The target is a YlxR domain-containing protein from Bacillota.

Target sequence: MKTKKVPMRMCLSCRTMKPKKDLIRIVLSQDNKVLMDLTGKKNGRGAYICDDLECFLKAKKSRNIERTFSVVNDDIIYNDLEEYINRKR

Starting antibody Fv, numbered sequentially along each chain: VH: EVQLVQSGAEVKKPGSSVKVSCKASGGIFSDQDFSWVRQAPGQGLEWMGVIFPSVDKANYAQKFQGRVTITADESTSTAYMELSSLRSEDTAVYYCARVTPPFTYLDSWGQGTLVTVSS VL: NFMLTQPHSVSESPGKTVTISCTRSSGIYDDNKVQWYQQRPGSAPTTVIYENSQRPSGVPDRFSGSIDSSSNSASLTISGLKTEDEADYYCQSNGDDGNETVFGGGTKLTVL

A model of the two together, with the target as the first chain:
């Protein structure tokens, strides 16, 4: 049976394919800034990470976001991700 | 800079198996993913599969499912591809390549390993 | 499962411009990025374009990539052709519903 049309993306950290709605989108804007995109509608190249502290900590340690977008990045995206992920306590 | 050095050419008989190695230097091995791509003489590139060492997971092209096993050994910084039940049409150059996360493109290639399958 | 279709060969004179097409049989390039690889005889492939239009460090800006969503086609354009550009060129993309990688059949570029 062929796979259905549920949009699937791979998490930067765990390399698991998951429905797009279950992931946090990170986008490189036209200004070369890396931003969290909670709407899924921001223009730019996108990457995805699980809404999960373990996946976030792995991304921060490995600097996967910088490698993915080929940018020199400040810690703003990591602080925003950490705050968002911890919103559920 | 990541460099990929593969094991040497092999001559195999039909029905046997081959295991090609790919030693990576540069960067942290477990942060990198590796694909295997083959090219039969005079033919195009054919993707075989990928290994994600950080999570010890491999995905395979449907054509090779059941015949290919792709593994990684972090202690030696080496990825492996093993192809079993060899046939003459498996004669090809086998490449390893580093995959830019999250599984987008192949940005560094090994030199290739010729595997010849003949009686 | 999908296919990428390239012309079998193209040729053009030094100094001129050539365009190599890559047409996707299903799915949309906007959702999946296209890569382009150059392979000279006897050598491993090298990346000349990634993520539709980006050039790796060291690739001349006379190499460019583009997408035409209306025709579901990607293009590699090489301007100011040099004899060293003579090679095989492959496009590559991935599927939406899996993590399989697919290559086009390749295009032999001859510079005459």
């Amino acid at each position: 049976m062929k796979t259905k049309k549920v949009p699937m993306r791979m998490c930067l950290s765990c390399r698991t394919m998951k429905p797009k709605k279950d992931l946090i989108r990170i986008v490189l804007s036209q200004d070369n800034k890396v931003l969290m995109d909670l709407t899924g509608k921001k223009n730019g190249r996108g990457a995805y990470i699980c809404d999960d502290l373990e996946c976030f900590l792995k991304a921060k340690k490995s600097r996967n976001i910088e490698r993915t977008f080929s940018v020199v990045n400040d810690d703003i995206i990591y602080n925003d991700l950490e705050e968002y992920i911890n919103r559920k306590r | 800079e990541v460099q990929l050095v593969q094991s040497g050419a092999e001559v195999k008989k039909p029905g046997s198996s081959v295991k090609v190695s790919c030693k990576a230097s540069g960067g942290i091995f477990s942060d990198q993913d590796f694909s295997w791509v083959r090219q039969a003489p005079g033919q195009g590139l054919e993707w075989m599969g990928v290994i994600f060492p950080s999570v010890d997971k491999a995905n395979y092209a449907q054509k090779f499912q059941g015949r290919v096993t792709i593994t990684a050994d972090e202690s030696t910084s080496t990825a492996y591809m093993e192809l079993s039940s060899l046939r003459s049409e498996d004669t090809a150059v086998y490449y390893c390549a580093r995959v830019t996360p999250p599984f987008t493109y192949l940005d560094s290639w090994g030199q290739g390993t010729l595997v010849t399958v003949s009686s | 499962n999908f296919m990428l279709t390239q012309p079998h060969s193209v040729s053009e004179s030094p100094g001129k411009t050539v365009t190599i097409s890559c047409t996707r049989s299903s799915g949309i390039y906007d959702d999946n990025k296209v890569q382009w690889y150059q392979q000279r005889p006897g050598s491993a492939p090298t990346t000349v374009i990634y993520e539709n239009s980006q050039r790796p460090s060291g690739v001349p800006d006379r190499f460019s990539g583009s997408i035409d969503s209306s025709s579901n086609s990607a293009s590699l354009t090489i301007s100011g052709l040099k004899t060293e550009d003579e090679a095989d060129y492959y496009c590559q993309s991935n599927g939406d519903d899996g993590n399989e990688t697919v290559f086009g059949g390749g295009t032999k570029l001859t510079v005459l």

All structures and changes in binding described here are computed predictions rather than measurements.

## Step 1: light I28T

What happens when light I28, in CDR-L1, becomes a smaller, polar threonine?

Result: The variant ranks about level with the starting design, which is kept. Neither isoleucine nor threonine holds a steady contact with the target here, so the mutation seems to have little to gain or lose.

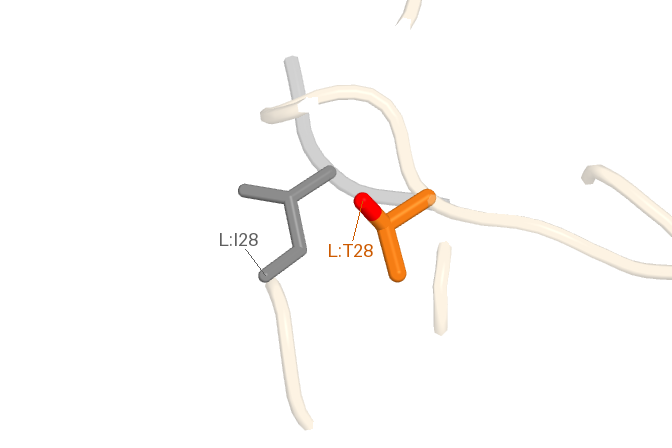
Light I28T, with no target residue near enough to draw; close-ups show the old side chain in gray, the new one in orange and any target residues in blue. In every panel, a dashed line is a polar contact in that particular model; the text follows the consensus of the predictions, so the two can differ.

## Step 2: heavy S54L

How does the design respond to leucine in place of heavy S54, in CDR-H2?

Result: It ranks worse, and serine stays. Serine only grazes target K58, while leucine brushes target S13, R15 and N64 without settling against any of them. A larger hydrophobic group among polar neighbors probably brings a cost that such light contact cannot repay.

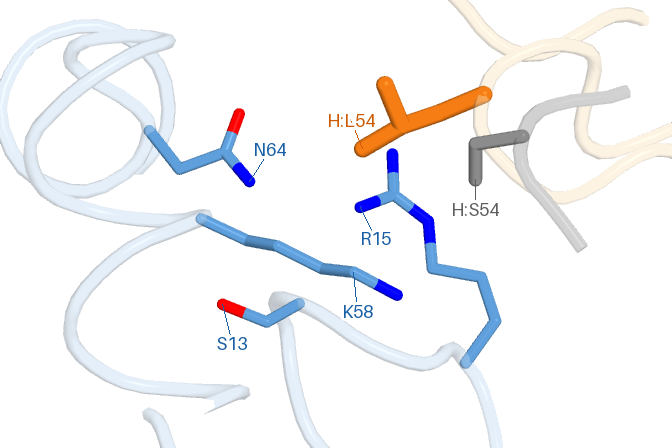
Heavy S54L with target S13, R15, K58 and N64.

## Step 3: heavy R98A

Heavy R98 sits at the base of CDR-H3. What follows from trimming it to alanine?

Result: The variant is inferior by the score and is set aside. The arginine has no lasting contact with the target, yet with alanine the complex cannot be modelled with confidence. Contacts do not explain this. An arginine here often supports the shape of CDR-H3 in antibodies, so the effect may be indirect.

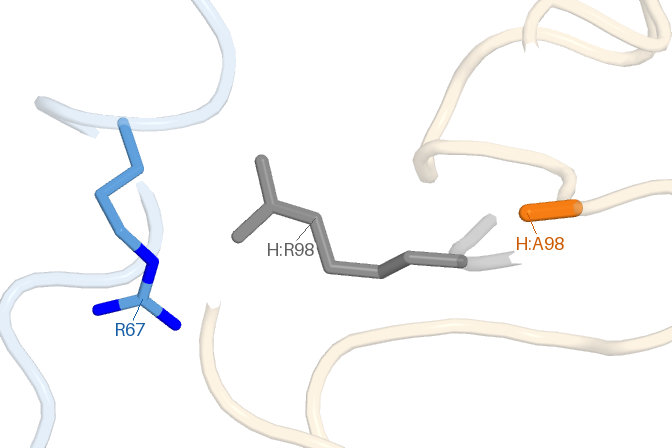
Heavy R98A with target R67.

## Step 4: light Q54Y

What does tyrosine do in place of light Q54, in CDR-L2?

Result: Light Q54Y ranks better and becomes the best design so far. Glutamine makes no steady contact, whereas tyrosine lies against target R45. An aromatic ring suits the long stem and flat charged end of an arginine, which may account for the gain. The binder also shifts on the target, so the new contact may not be the whole reason.

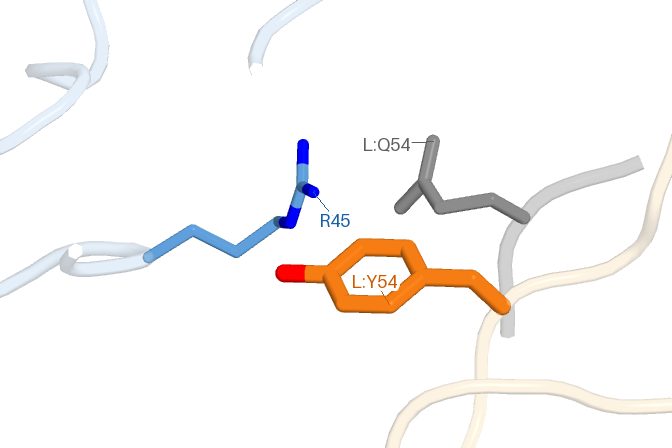
Light Q54Y with target R45.

## Step 5: heavy F52M

With light Y54 carried forward, how does methionine compare with heavy F52, in CDR-H2?

Result: It ranks far worse, so phenylalanine remains. The ring rests against target M10 and R15, and the methionine variant has no reliable placement on the target. Methionine is also hydrophobic, which suggests that this site depends on the broad, rigid face of the ring.

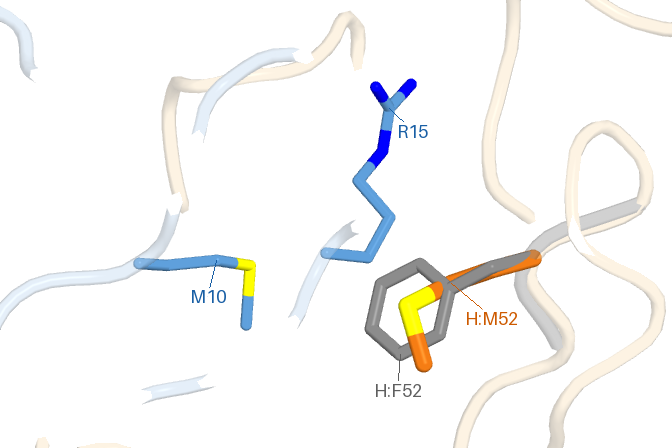
Heavy F52M, laid onto the earlier design's pose, with target M10 and R15.

## Step 6: heavy V55F

What if heavy V55, also in CDR-H2, grows into a phenylalanine?

Result: By the score, this is far inferior to the best design so far, and it is dropped. Valine fits against target C14 and R15. With phenylalanine, the prediction settles on no dependable arrangement, so there are no new contacts to read. The ring may be too large for the space valine fills.

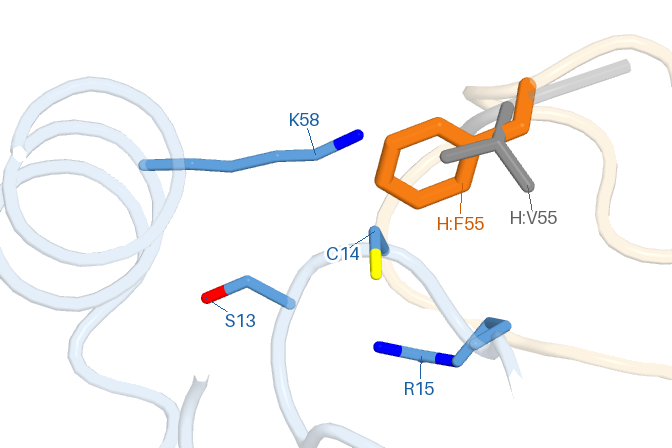
Heavy V55F, laid onto the earlier design's pose, with target S13, C14, R15 and K58.

## Step 7: light T101L

Where does the design land when light T101, in CDR-L3, becomes leucine?

Result: The ranking is essentially unchanged, and threonine is kept. Neither residue engages the target steadily. Elsewhere, heavy P102 trades target L12 for A47, light D31 gains a backbone hydrogen bond to target R9, and light D96 meets target K5. These rearrangements bring no clear net benefit.

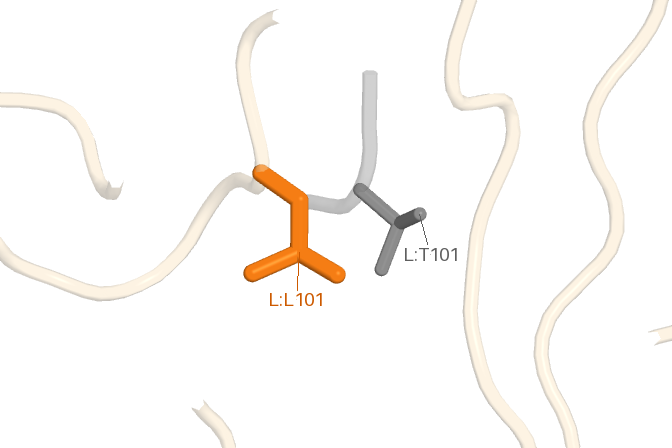
Light T101L, with no target residue close enough to be shown.

## Step 8: heavy P102N

Heavy P102 is the second of two adjacent prolines in CDR-H3. What comes of making it asparagine?

Result: The variant is superior by the score, and heavy N102 joins light Y54 in the best design so far. Proline lies against target L12, while asparagine sits against target T68, in a helix. Neighboring heavy P101 now reaches target R67 and T68, and light D31 meets target P7. Freeing the backbone from a proline ring plausibly lets the loop fit the helix more closely.

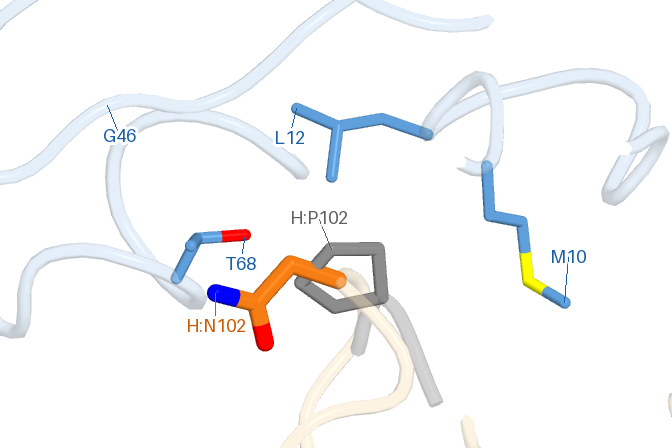
Heavy P102N with target M10, L12, G46 and T68.

## Step 9: heavy D33E

What is the effect of lengthening heavy D33, in CDR-H1, to glutamate?

Result: The design ranks far worse, and aspartate stays. Aspartate forms a salt bridge with target R15. Glutamate keeps that bridge and also presses against the arginine, so the contacts alone do not explain the drop. One possibility is that the extra methylene group strains the pairing or crowds its surroundings.

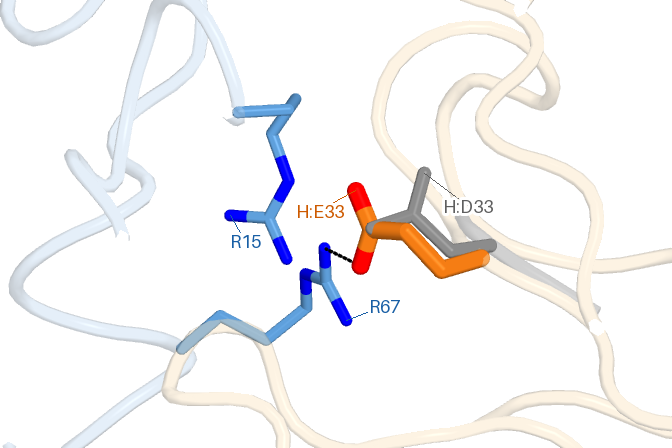
Heavy D33E with target R15 and R67.

## Step 10: heavy V55Y

How does tyrosine, a ring bearing a hydroxyl, fare in place of heavy V55?

Result: Heavy V55Y is far inferior by the score and is not kept. Tyrosine retains valine's contacts with target C14 and R15, adds contact with target S13, and hydrogen bonds to the S13 backbone and to target K58. More contacts need not mean a better fit. Taken with heavy V55F, this suggests that a bulky ring is costly to accommodate here.

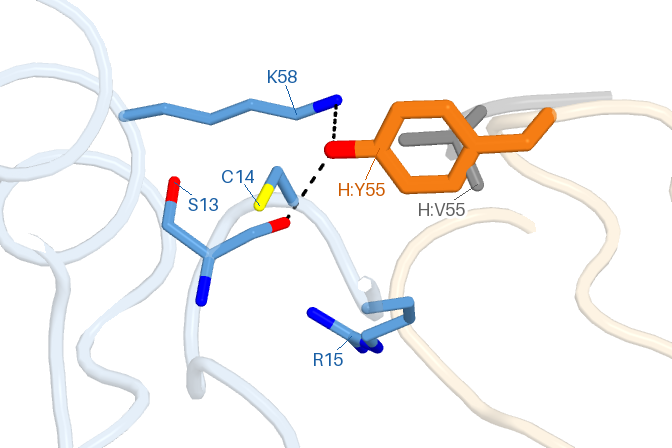
Heavy V55Y with target S13, C14, R15 and K58.

## Step 11: light D96S

What happens when light D96, in CDR-L3, gives up its charge and becomes serine?

Result: The two designs rank about the same, so aspartate is retained. It only skims target K5, and serine is just as faintly in touch with target M8. Exchanging one marginal contact for another appears to matter little.

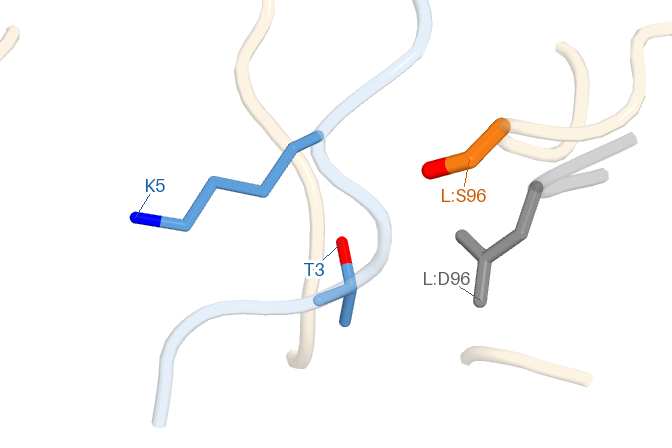
Light D96S with target T3 and K5.

## Step 12: heavy F52L

How does a branched leucine compare with the ring of heavy F52?

Result: Leucine ranks far worse and is discarded. It still meets target M10 but loses target R15. Heavy V55 also leaves target C14, and heavy D31 loses its contact with target S62 and its backbone hydrogen bond to target R67.

In exchange, heavy N102 hydrogen bonds to the backbone of target G46 and touches target A47, and light D96 pairs backbone to backbone with target M8. These gains evidently fall short. Both mutations at heavy position 52 point to a need for a ring that spans target M10 and R15.

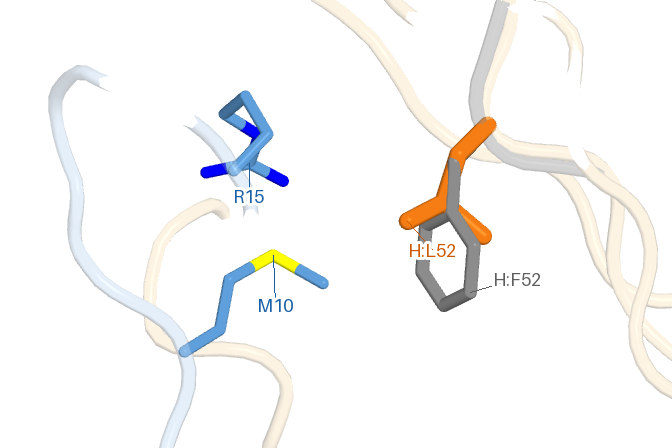
Heavy F52L, with the old binder laid onto the new pose, beside target M10 and R15.

## Step 13: heavy D33N

What if heavy D33 becomes asparagine, similar in size but neutral?

Result: The variant falls far below the best design so far, which stands. Asparagine cannot form aspartate's salt bridge with target R15, and the complex is no longer predicted with confidence. Read alongside heavy D33E, this implies that the position needs both the negative charge and the short reach.

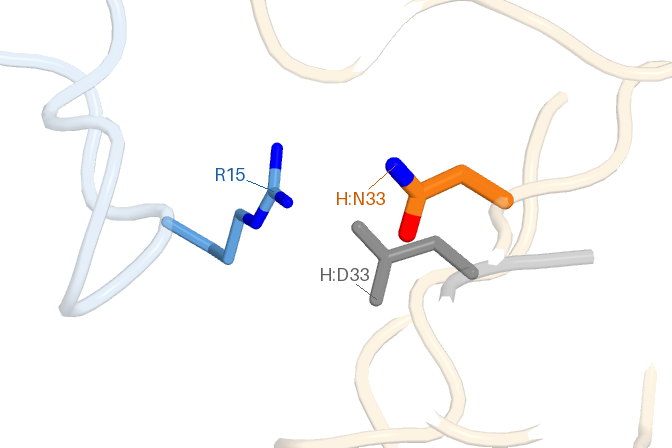
Heavy D33N with target R15.

## Step 14: heavy V55D

Heavy V55 lies near positively charged target residues. What does aspartate do there?

Result: It is far inferior by the score, and valine stays. Aspartate forms salt bridges with target R15 and K58 but gives up valine's close fit against target C14 and R15. Stripping water from a charged group may cost more than those bridges return. Of the residues tried here, the compact, nonpolar one ranks best.

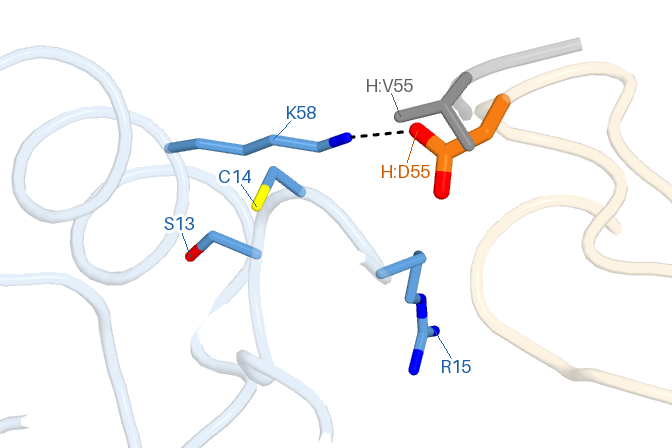
Heavy V55D with target S13, C14, R15 and K58.

## Step 15: heavy P101Q

What follows when heavy P101, the remaining proline in CDR-H3, becomes glutamine?

Result: This mutation ranks far worse and is left behind. Proline rests on target R67 and T68. Glutamine instead lies against target R15 and makes a backbone hydrogen bond to it. Heavy D31 gains a salt bridge with target R67 but loses its backbone hydrogen bond to that residue and its contact with target S62. The proline probably both shapes the loop and supplies a snug surface for the helix.

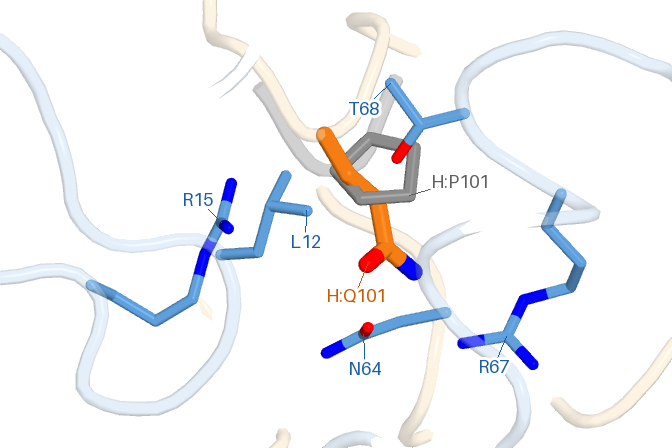
Heavy P101Q with target L12, R15, N64, R67 and T68.

## Step 16: light Y50L

Light Y50 is a framework residue just before CDR-L2. How does leucine do in its place?

Result: Light Y50L ranks better and is carried into the best design so far. Both side chains lie against target R45. Elsewhere, heavy P101 gains contact with target N64, while light D31 parts from target P7. The smaller residue may let the binder sit more comfortably, though the contacts do not establish a cause.

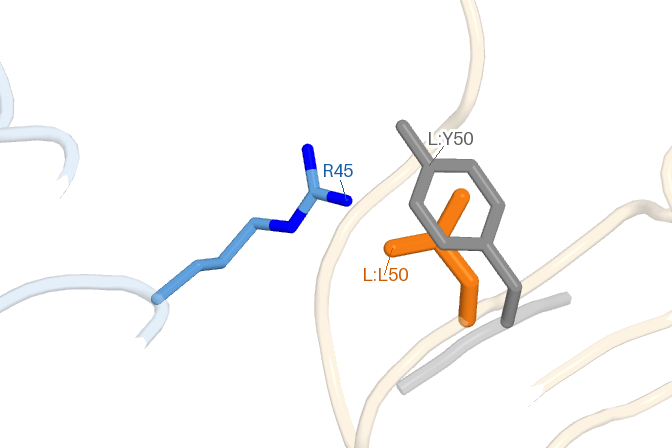
Light Y50L with target R45.

## Step 17: light D96W

What changes when light D96 becomes a large, aromatic tryptophan?

Result: The variant is on a par with the best design so far, so aspartate remains. In this design, aspartate lies against target K5 and forms a salt bridge with it. Tryptophan keeps the contact without the bridge, and light D31 regains target P7. As with serine earlier, the charge here seems dispensable.

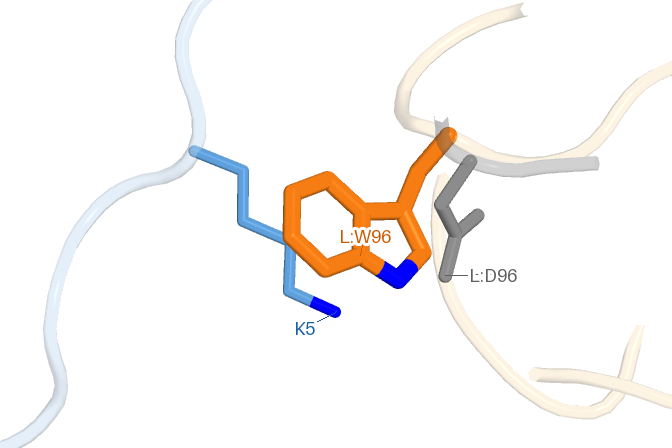
Light D96W with target K5.

## The final design

The overall best design carries light Q54Y, heavy P102N and light Y50L. It ranks far better than the start, and its interface is predicted with confidence.

Final sequence: VH: EVQLVQSGAEVKKPGSSVKVSCKASGGIFSDQDFSWVRQAPGQGLEWMGVIFPSVDKANYAQKFQGRVTITADESTSTAYMELSSLRSEDTAVYYCARVTPNFTYLDSWGQGTLVTVSS VL: NFMLTQPHSVSESPGKTVTISCTRSSGIYDDNKVQWYQQRPGSAPTTVILENSYRPSGVPDRFSGSIDSSSNSASLTISGLKTEDEADYYCQSNGDDGNETVFGGGTKLTVL

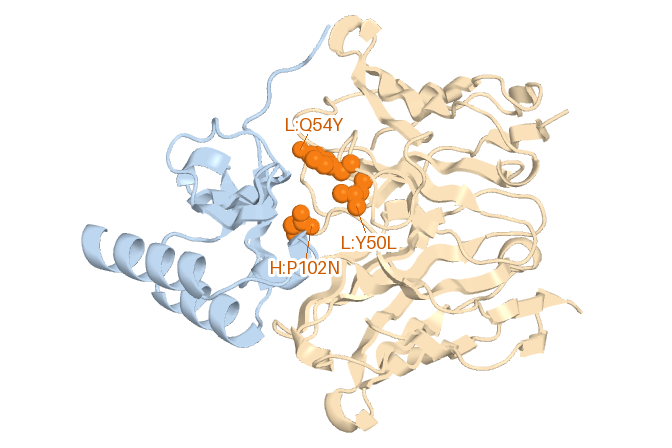
The whole final complex, with the target in pale blue, the binder in pale orange and the side chains that differ from the start as orange spheres.

## What this target wants from a binder

The predictions favor a closely fitted set of heavy-chain residues around target R15. Heavy D33 supplies a short acidic side chain for the salt bridge, heavy F52 an aromatic ring across target M10 and R15, and heavy V55 a compact nonpolar group against target C14 and R15. Heavy F103 adds contact with target M10, and heavy D31 makes backbone hydrogen bonds to target R15 and R67, although neither position is varied.

At the target's helical patch of N64, R67 and T68, the predictions prefer proline at heavy 101 followed by asparagine at heavy 102. Around target R45, they favor tyrosine at light 54 and leucine at light 50, alongside a salt bridge from light E51. Light positions 28, 96 and 101 tolerate the mutations tried, even though light I28 and D96 touch target K2 and K5, respectively, in the final model.

For predicted binding, avoid lengthening or neutralizing heavy D33, replacing the ring of heavy F52 with an aliphatic chain, or putting a bulky ring or an acid at heavy 55. Glutamine at heavy 101, leucine at heavy 54 and alanine at heavy 98 are also disfavored. Extra hydrogen bonds or salt bridges do not rescue the variants that alter the residues around target R15, so the predictions favor preserving that fit first.